The target was the deazaflavin-dependent nitroreductase of Mycobacteriaceae.

Target sequence: MANSRPRYMDTAAGDFVVKWISRLNTFLYRRGNGTGLGSTIGGIPVALLITTGRKTGQPRTSPLYFLRDGDTVVFAASKGGSDQHPMWYLNLRADPKVKVQIRDETLNLVAREATEDERNLYWPKLVAMYPTYEDYQSWTERKIPLVICEPA

Starting minibinder sequence: EKSFSDKSMEEFEKRLDKMIESGELDLKDEEYSIRFSMKDNSGYLEIVDKNGKILATARFDLEEIEDQ

Predicted starting complex, target first:
């Protein structure tokens, strides 16, 4: 079976890999002010999405691939094709005020789920940037949400 | 209270900060890469230069993680 979801991604080891790669990426991103080492994953630029933890009220930082369209920043809540939403998605549903850092620029934005028309516009662009998103979608019955972040 | 993995990562970050301060690790050098590897029930986070030299490594015990 080609393109099966790697088994380790559903285990504690897979959770560890995601957690610590993200922590290291965020650490380097902040030390380089969004340039150089840590500014990409797999050669694709990442942004830092900062949400408010829905249980703790504390800021939570997630390095994510992104699409920028004018003043709008778009993220896919893919969590590697998991059946569960990523925590940052749940956080921004509880408090939609977010910060997004792209390189040395930090934006104060308001997050919302994309409409169907917006998804039809942006999903193909996200797949063009990172084709693995199609694999992720095929691995779950959850329709991966797109998140639109824009100025208030 | 911090787990073993949290403490190991904090120590790794301290080592990285020292390397950045000394210039041993240049954050604008895009020829470095970050990789993850596994060997003998251990996970490794590595920073590697363009020549294949491992500049920094953090080791994690995968069995400890699964006990959570």
């Amino acid at each position: 079976m080609a393109n099966s979801r790697p088994r380790y991604m559903d285990t504690a080891a897979g959770d560890f890999v995601v957690k610590w790669i993200s922590r290291l990426n965020t650490f380097l991103y902040r030390r380089g002010n969004g340039t150089g080492l840590g500014s990409t994953i797999g050669g694709i630029p990442v942004a830092l999405l900062i949400t408010t933890g829905r249980k703790t009220g504390q800021p939570r930082t997630s390095p994510l691939y992104f699409l920028r369209d004018g003043d709008t920043v778009v993220f896919a809540a893919s969590k590697g094709g998991s059946d569960q939403h990523p925590m940052w998605y749940l956080n921004l549903r509880a408090d939609p005020k977010v910060k997004v850092q792209i390189r040395d620029e930090t934006l104060n934005l308001v997050a919302r789920e994309a409409t169907e028309d917006e998804r039809n516009l942006y999903w193909p662009k996200l797949v063009a940037m990172y084709p693995t998103y199609e694999d992720y979608q095929s691995w779950t019955e959850r329709k991966i949400p797109l998140v639109i972040c824009e100025p208030a | 209270e911090k787990s073993f993995s949290d403490k190991s990562m904090e120590e790794f970050e301290k080592r990285l900060d020292k390397m950045i301060e000394s210039g041993e690790l240049d954050l604008k050098d895009e020829e470095y890469s970050i990789r993850f590897s596994m060997k003998d029930n251990s996970g490794y986070l590595e920073i590697v230069d363009k020549n294949g030299k491992i500049l920094a490594t953090a080791r994690f015990d995968l069995e400890e993680i699964e006990d959570q």

All structures and binding outcomes described here were predicted from models of the target–binder complex, and none was measured.

The first design, Glu13Val, was expected to hurt binding. Glu13, in the binder's first helix, had formed a salt bridge with target Arg23 and rested against target Phe27. With valine, no reliable binding arrangement was found. Valine is short and uncharged, so the loss of the ion pair was a plausible cause.

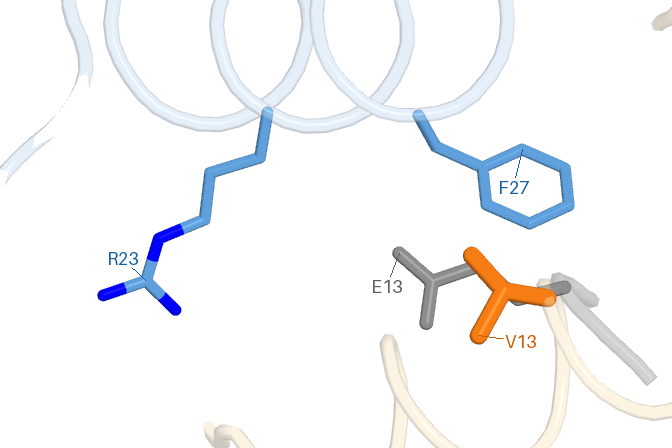
Glu13Val beside target Arg23 and Phe27, with the old side chain in gray, the new one in orange and target residues in blue. Only one of the repeated predictions is pictured each time, with dashes for its possible hydrogen bonds; the text counts only contacts that most of the models share.

Ile65Met, in the binder's second helix, was expected to make little difference. Isoleucine had leaned on target Phe16, whereas methionine made no consistent contact, and binder Asp6 also lost its salt bridge to target Lys19. Neither interaction appeared essential, and the starting sequence remained the best design so far.

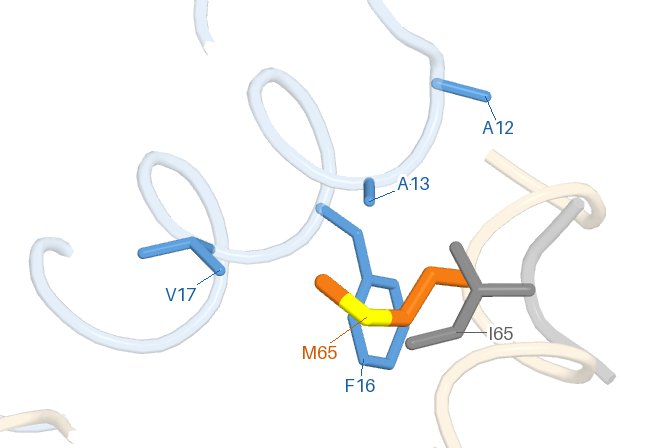
Ile65Met with target Ala12, Ala13, Phe16 and Val17.

Predicted binding was also essentially unchanged by Ser5Val. Both serine and valine, near the start of the first helix, lay against target Trp20, although binder Asp6 lost touch with that ring and with target Lys19. A more hydrophobic side chain here brought no net advantage.

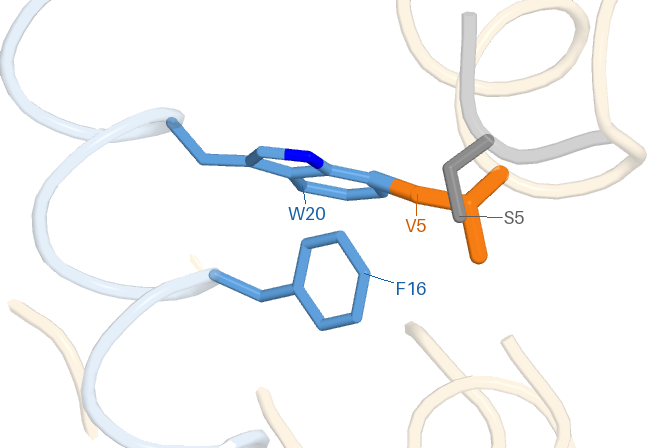
Ser5Val with target Phe16 and Trp20.

The pair Ile20Thr/Phe36Leu was expected to hurt. Binder Ile20, in the first helix, had packed against target Arg31, and Phe36, on the first strand, had covered target Val17 and Ile21. The variant could not be placed with confidence. Both substitutions reduced nonpolar surface, but their effects could not be separated.

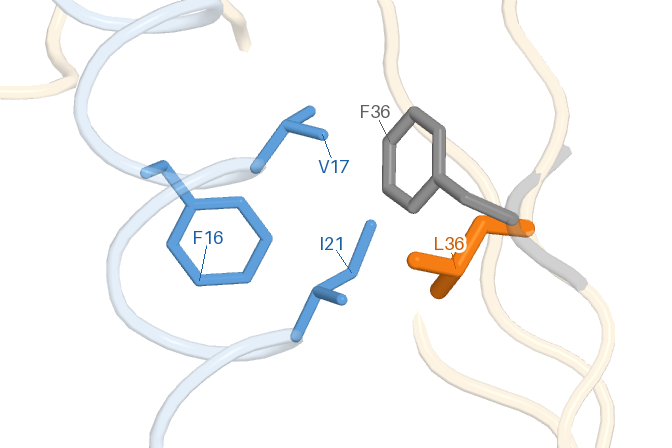
Phe36Leu, overlaid on the earlier design's pose, with target Phe16, Val17 and Ile21.

Leu16Tyr/Leu45Met was likewise expected to weaken binding. Binder Leu16, in the first helix, had met target Phe27, while Leu45, on the second strand, had met target Trp20 and Ile21. No dependable pose emerged. A bulky tyrosine or a more flexible methionine might have disturbed this hydrophobic packing.

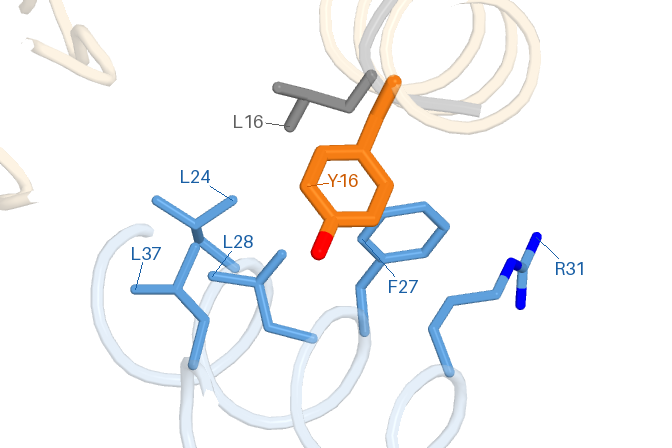
Leu16Tyr with target Leu24, Phe27, Leu28, Arg31 and Leu37.

For Met9Leu/Glu13Met, the expected effect was harmful, and the model left the binder's position uncertain. Met9, in the first helix, had nestled among target Trp20, Arg23 and Leu24. Leucine preserved its hydrophobic character, though not its shape, while methionine at binder position 13 removed the charge that had paired with target Arg23. Either could have contributed.

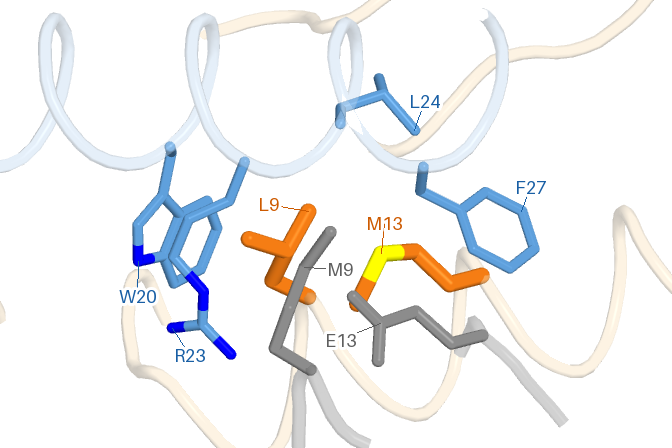
Met9Leu/Glu13Met with target Trp20, Arg23, Leu24 and Phe27.

Ser5Asp/Glu13Met was expected to hurt as well, again without a convincing pose. It introduced a charge where binder Ser5 had touched target Trp20 and removed the one facing target Arg23. Every design that replaced Glu13 had fared worse, which suggested a need for its acidic group, although only the valine was tested alone.

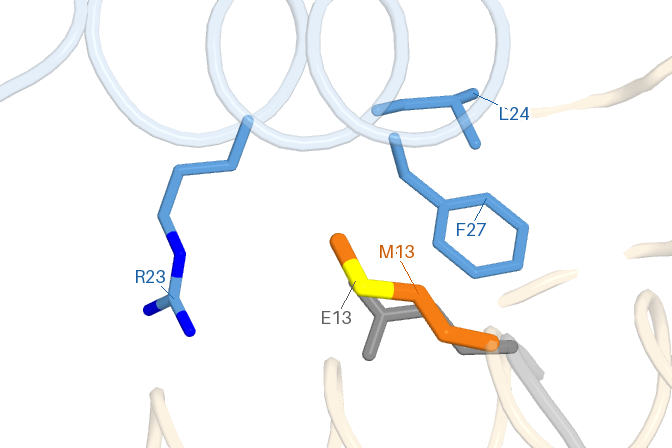
Glu13Met with target Arg23, Leu24 and Phe27.

With Glu10Asp/Leu27Tyr, binding was expected to suffer. Glu10, in the first helix, had only grazed target Arg23, but Leu27, in the following binder loop, had fitted against target Leu28, Arg31, Gly32 and Leu37. The variant had no trustworthy placement. Crowding by tyrosine seemed the likelier explanation, although the shortened acid could not be excluded.

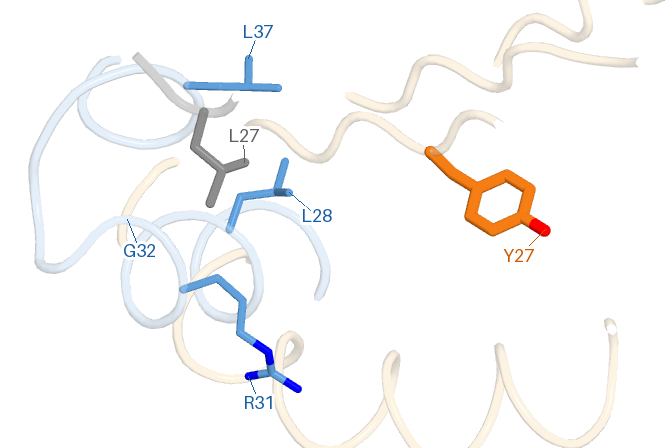
Leu27Tyr, overlaid on the earlier design's pose, with target Leu28, Arg31, Gly32 and Leu37.

Asp17Trp was expected to hurt binding. This first-helix aspartate had touched target Phe27 and formed a salt bridge with target Arg31. Tryptophan can in principle stack on either residue, yet no well-defined complex resulted. The lost charge, the added bulk or both were probably responsible.

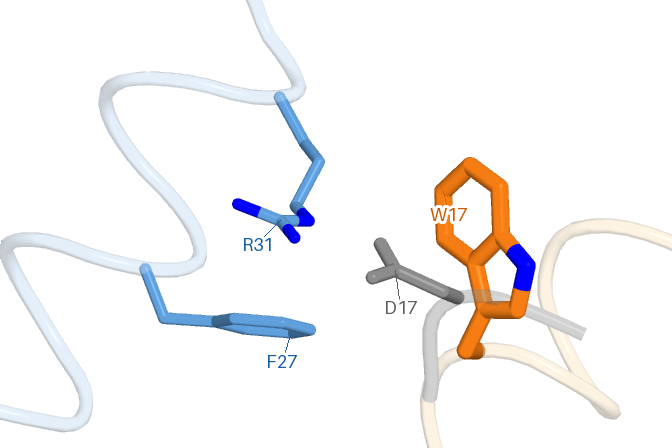
Asp17Trp with target Phe27 and Arg31.

The expected effect of Ile20Ala was neutral. Alanine did not maintain the contact with target Arg31, and binder Leu27 drew away from target Gly32 and Leu37. In possible compensation, binder Glu30 settled against target Gly36 and hydrogen-bonded to its backbone, while binder Leu45 reached target Leu24. A large side chain at binder position 20 therefore seemed dispensable.

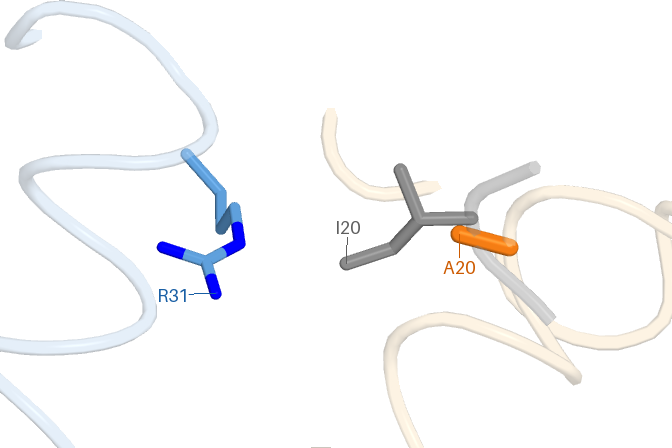
Ile20Ala with target Arg31.

Met9Phe was expected neither to help nor to hurt. Phenylalanine engaged target Trp20, Arg23 and Leu24 as methionine had, while the salt bridge between binder Asp6 and target Lys19 disappeared. The site evidently accommodated an aromatic ring without rewarding it.

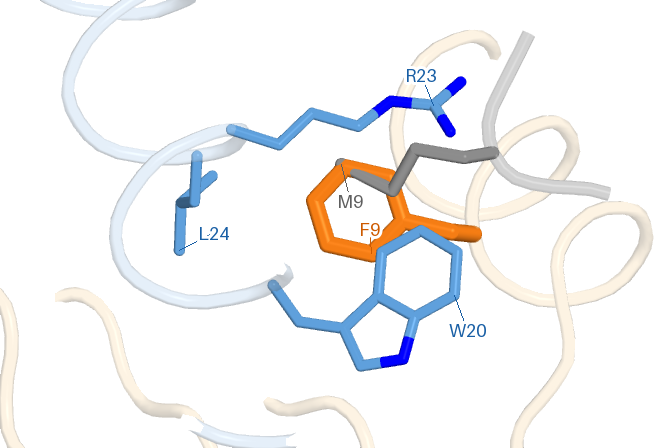
Met9Phe with target Trp20, Arg23 and Leu24.

Leu16Gln also left predicted binding about where it was. Glutamine still lay against target Phe27, presumably through its methylene groups, so strict hydrophobicity was not required. Binder Leu45 gained contact with target Leu24, and binder Asp6 lost its salt bridges to target Lys19 and Arg23. The starting sequence was still the best design so far.

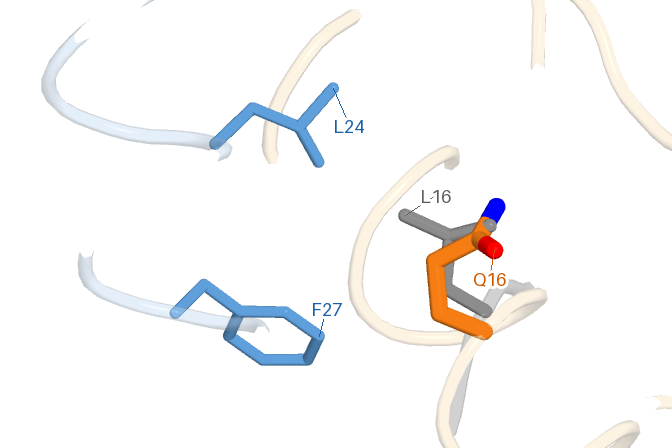
Leu16Gln with target Leu24 and Phe27.

Asp6Glu, in the first helix, was expected to help. The longer glutamate kept aspartate's contact with target Trp20 and its salt bridge to target Arg23, but not the one to target Lys19. Binder Leu45 gained target Leu24 as a partner, and binder Ile65 lost target Phe16. Similar shifts had accompanied neutral designs, so the contacts did not clearly explain the gain. This became the best design so far.

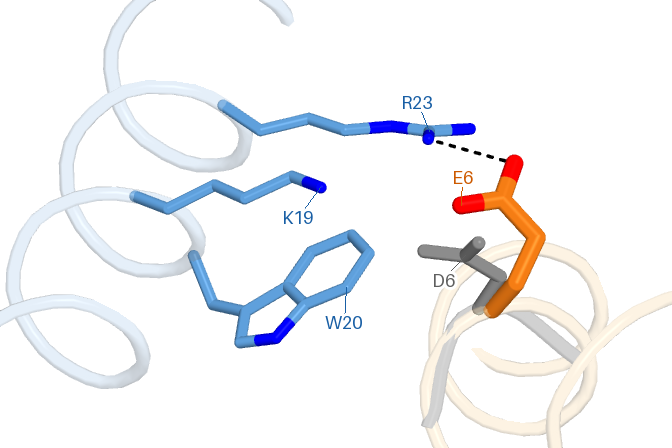
Asp6Glu with target Lys19, Trp20 and Arg23.

Added to that design, Lys28Gln was expected to help further. The lysine, in the binder loop, had merely brushed target Gly36, whereas glutamine packed against target Thr35 and formed a hydrogen bond with it. A neutral amide appeared to suit this target loop better, even though binder Glu6 loosened its contact with target Trp20. Both substitutions were carried forward.

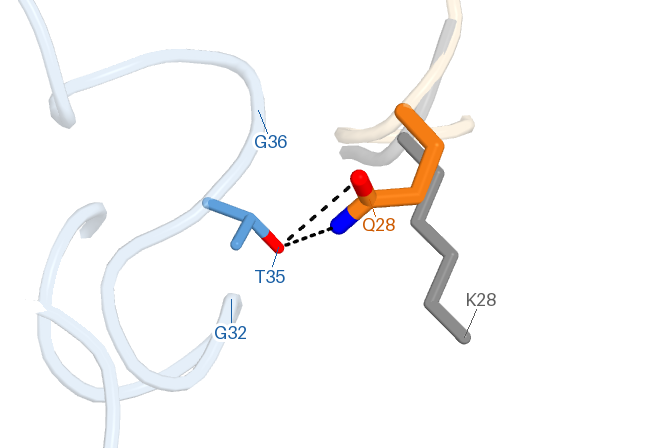
Lys28Gln with target Gly32, Thr35 and Gly36.

Tyr32Leu/Ile34Phe was expected to help greatly. At binder loop position 32, leucine preserved tyrosine's contact with target Leu37. On the first strand, Ile34 had touched target Leu24, Leu28 and Leu37, and phenylalanine retained these while extending to target Ile21, Asn25 and Gly38. The ring seemed to fill the space between the target's helix and loop more completely, although the substitutions were not tested singly. Both joined the best design so far.

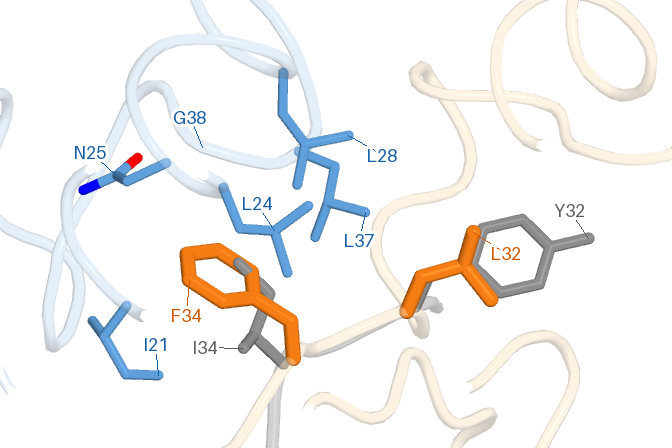
Tyr32Leu/Ile34Phe with target Ile21, Leu24, Asn25, Leu28, Leu37 and Gly38.

Against this new reference, Ser33Gln/Phe34Ile was expected to hurt. Glutamine, like serine, scarcely reached target Leu37 from the first strand, while the restored isoleucine gave up target Ile21, Asn25 and Gly38. Elsewhere, binder Met38 gained target Ala13 and binder Leu45 gained target Phe16, but binder Ile65 left target Ala12 and Ala13. The result supported a role for Phe34, with the caveat that its neighbor had also changed.

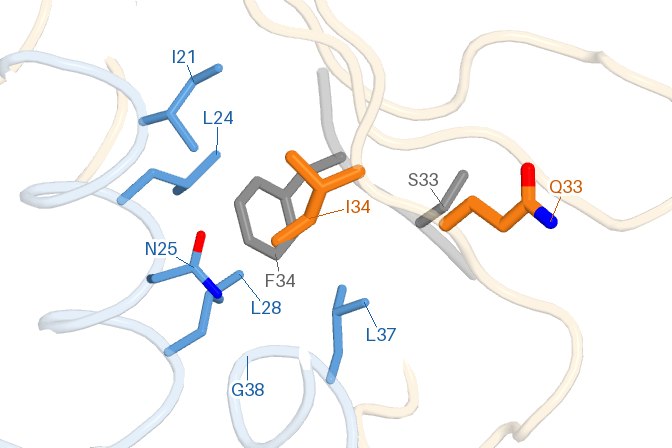
Ser33Gln/Phe34Ile with target Ile21, Leu24, Asn25, Leu28, Leu37 and Gly38.

Ser33Pro/Glu64Leu was expected to hurt severely. Binder Ser33 and the second-helix Glu64 had made only glancing contact with target Leu37 and Phe16, respectively, and neither replacement made a stable one. The binder shifted, and its Phe34 lost target Ile21, Asn25 and Gly38. Proline restricts the backbone and lacks an amide hydrogen, so it may have distorted the strand carrying that ring, although the leucine's share was unknown.

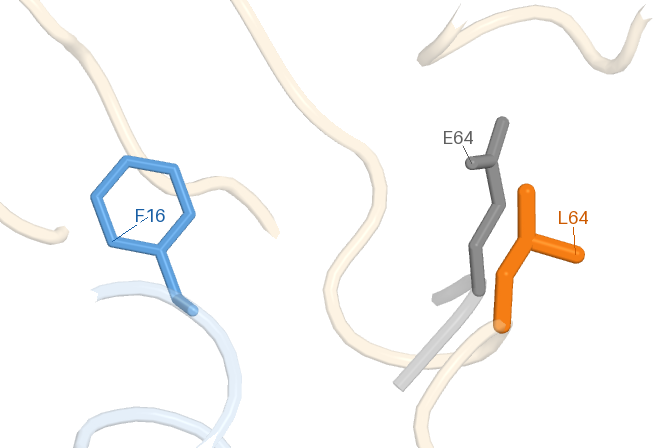
Glu64Leu with target Phe16.

Weaker binding was expected from Glu6Asp/Gln28Phe. Binder Glu6 had by then only skimmed target Trp20 and Arg23, and aspartate restored packing on Trp20 and salt bridges to target Lys19 and Arg23. Phenylalanine lay across target Gly32, Thr35 and Gly36 but could not reproduce glutamine's hydrogen bond to Thr35. Binder Phe36 and Phe60 also lost target Phe16 and Trp20, respectively. The design removed two earlier improvements, and the new contacts apparently did not compensate.

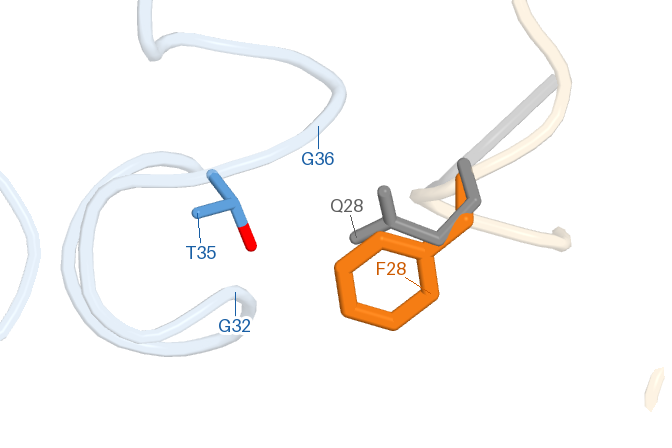
Gln28Phe with target Gly32, Thr35 and Gly36.

Leu27Glu was expected to hurt binding badly. Glutamate kept this binder loop residue's backbone hydrogen bond with target Leu37 but lost leucine's packing against target Arg31 and Leu37. Binder Leu32 also left target Leu37, and binder Phe34 left target Ile21 and Gly38. Despite the nearby arginine, an acid was a poor substitute, probably because leucine supported the surrounding hydrophobic cluster.

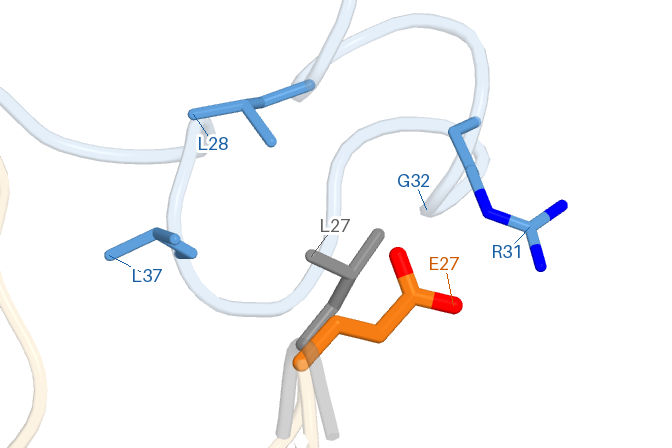
Leu27Glu with target Leu28, Arg31, Gly32 and Leu37.

The best design overall carried Asp6Glu/Lys28Gln/Tyr32Leu/Ile34Phe. It had a confidently modeled interface and was predicted to bind far better than the starting design.

Final sequence: EKSFSEKSMEEFEKRLDKMIESGELDLQDEELSFRFSMKDNSGYLEIVDKNGKILATARFDLEEIEDQ

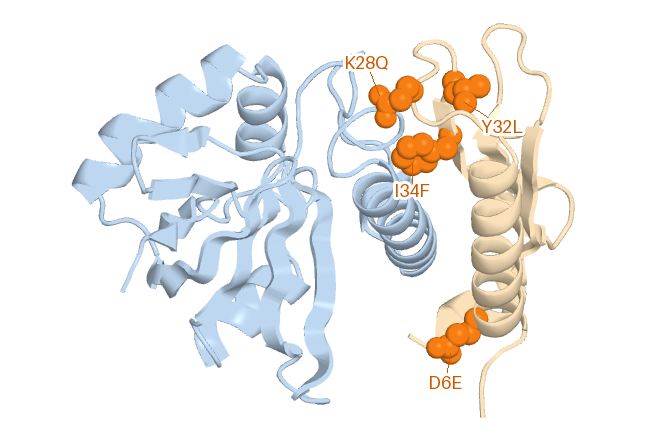
The final complex, with the target in pale blue, the binder in pale orange and side chains that differ from the start as orange spheres.

Taken together, the predictions favored a binder that covered the target's hydrophobic helical face, from Phe16 to Leu28, and the adjoining loop around Leu37. The largest gain came with phenylalanine at binder position 34, reaching between helix and loop, together with leucine at position 32. Binder Leu27 completed this cluster, while binder Phe36, Leu45, Phe60, Leu62 and Ile65 covered the region around target Phe16, Trp20 and Ile21.

Around that core, the models favored acids at binder positions 13 and 17, facing target Arg23 and Arg31, and glutamine at position 28 to hydrogen-bond with target Thr35. Glutamate was preferred to aspartate at binder position 6, for unclear reasons. Binder positions 5, 9, 16, 20 and 65 each tolerated a substitution without benefit. The predictions argued against replacing Glu13 or Asp17 with hydrophobic residues and against an acid at binder position 27. Less certainly, because the evidence came from paired substitutions, they also discouraged aromatic rings at binder positions 27 and 28, proline at position 33 and a smaller side chain at position 34.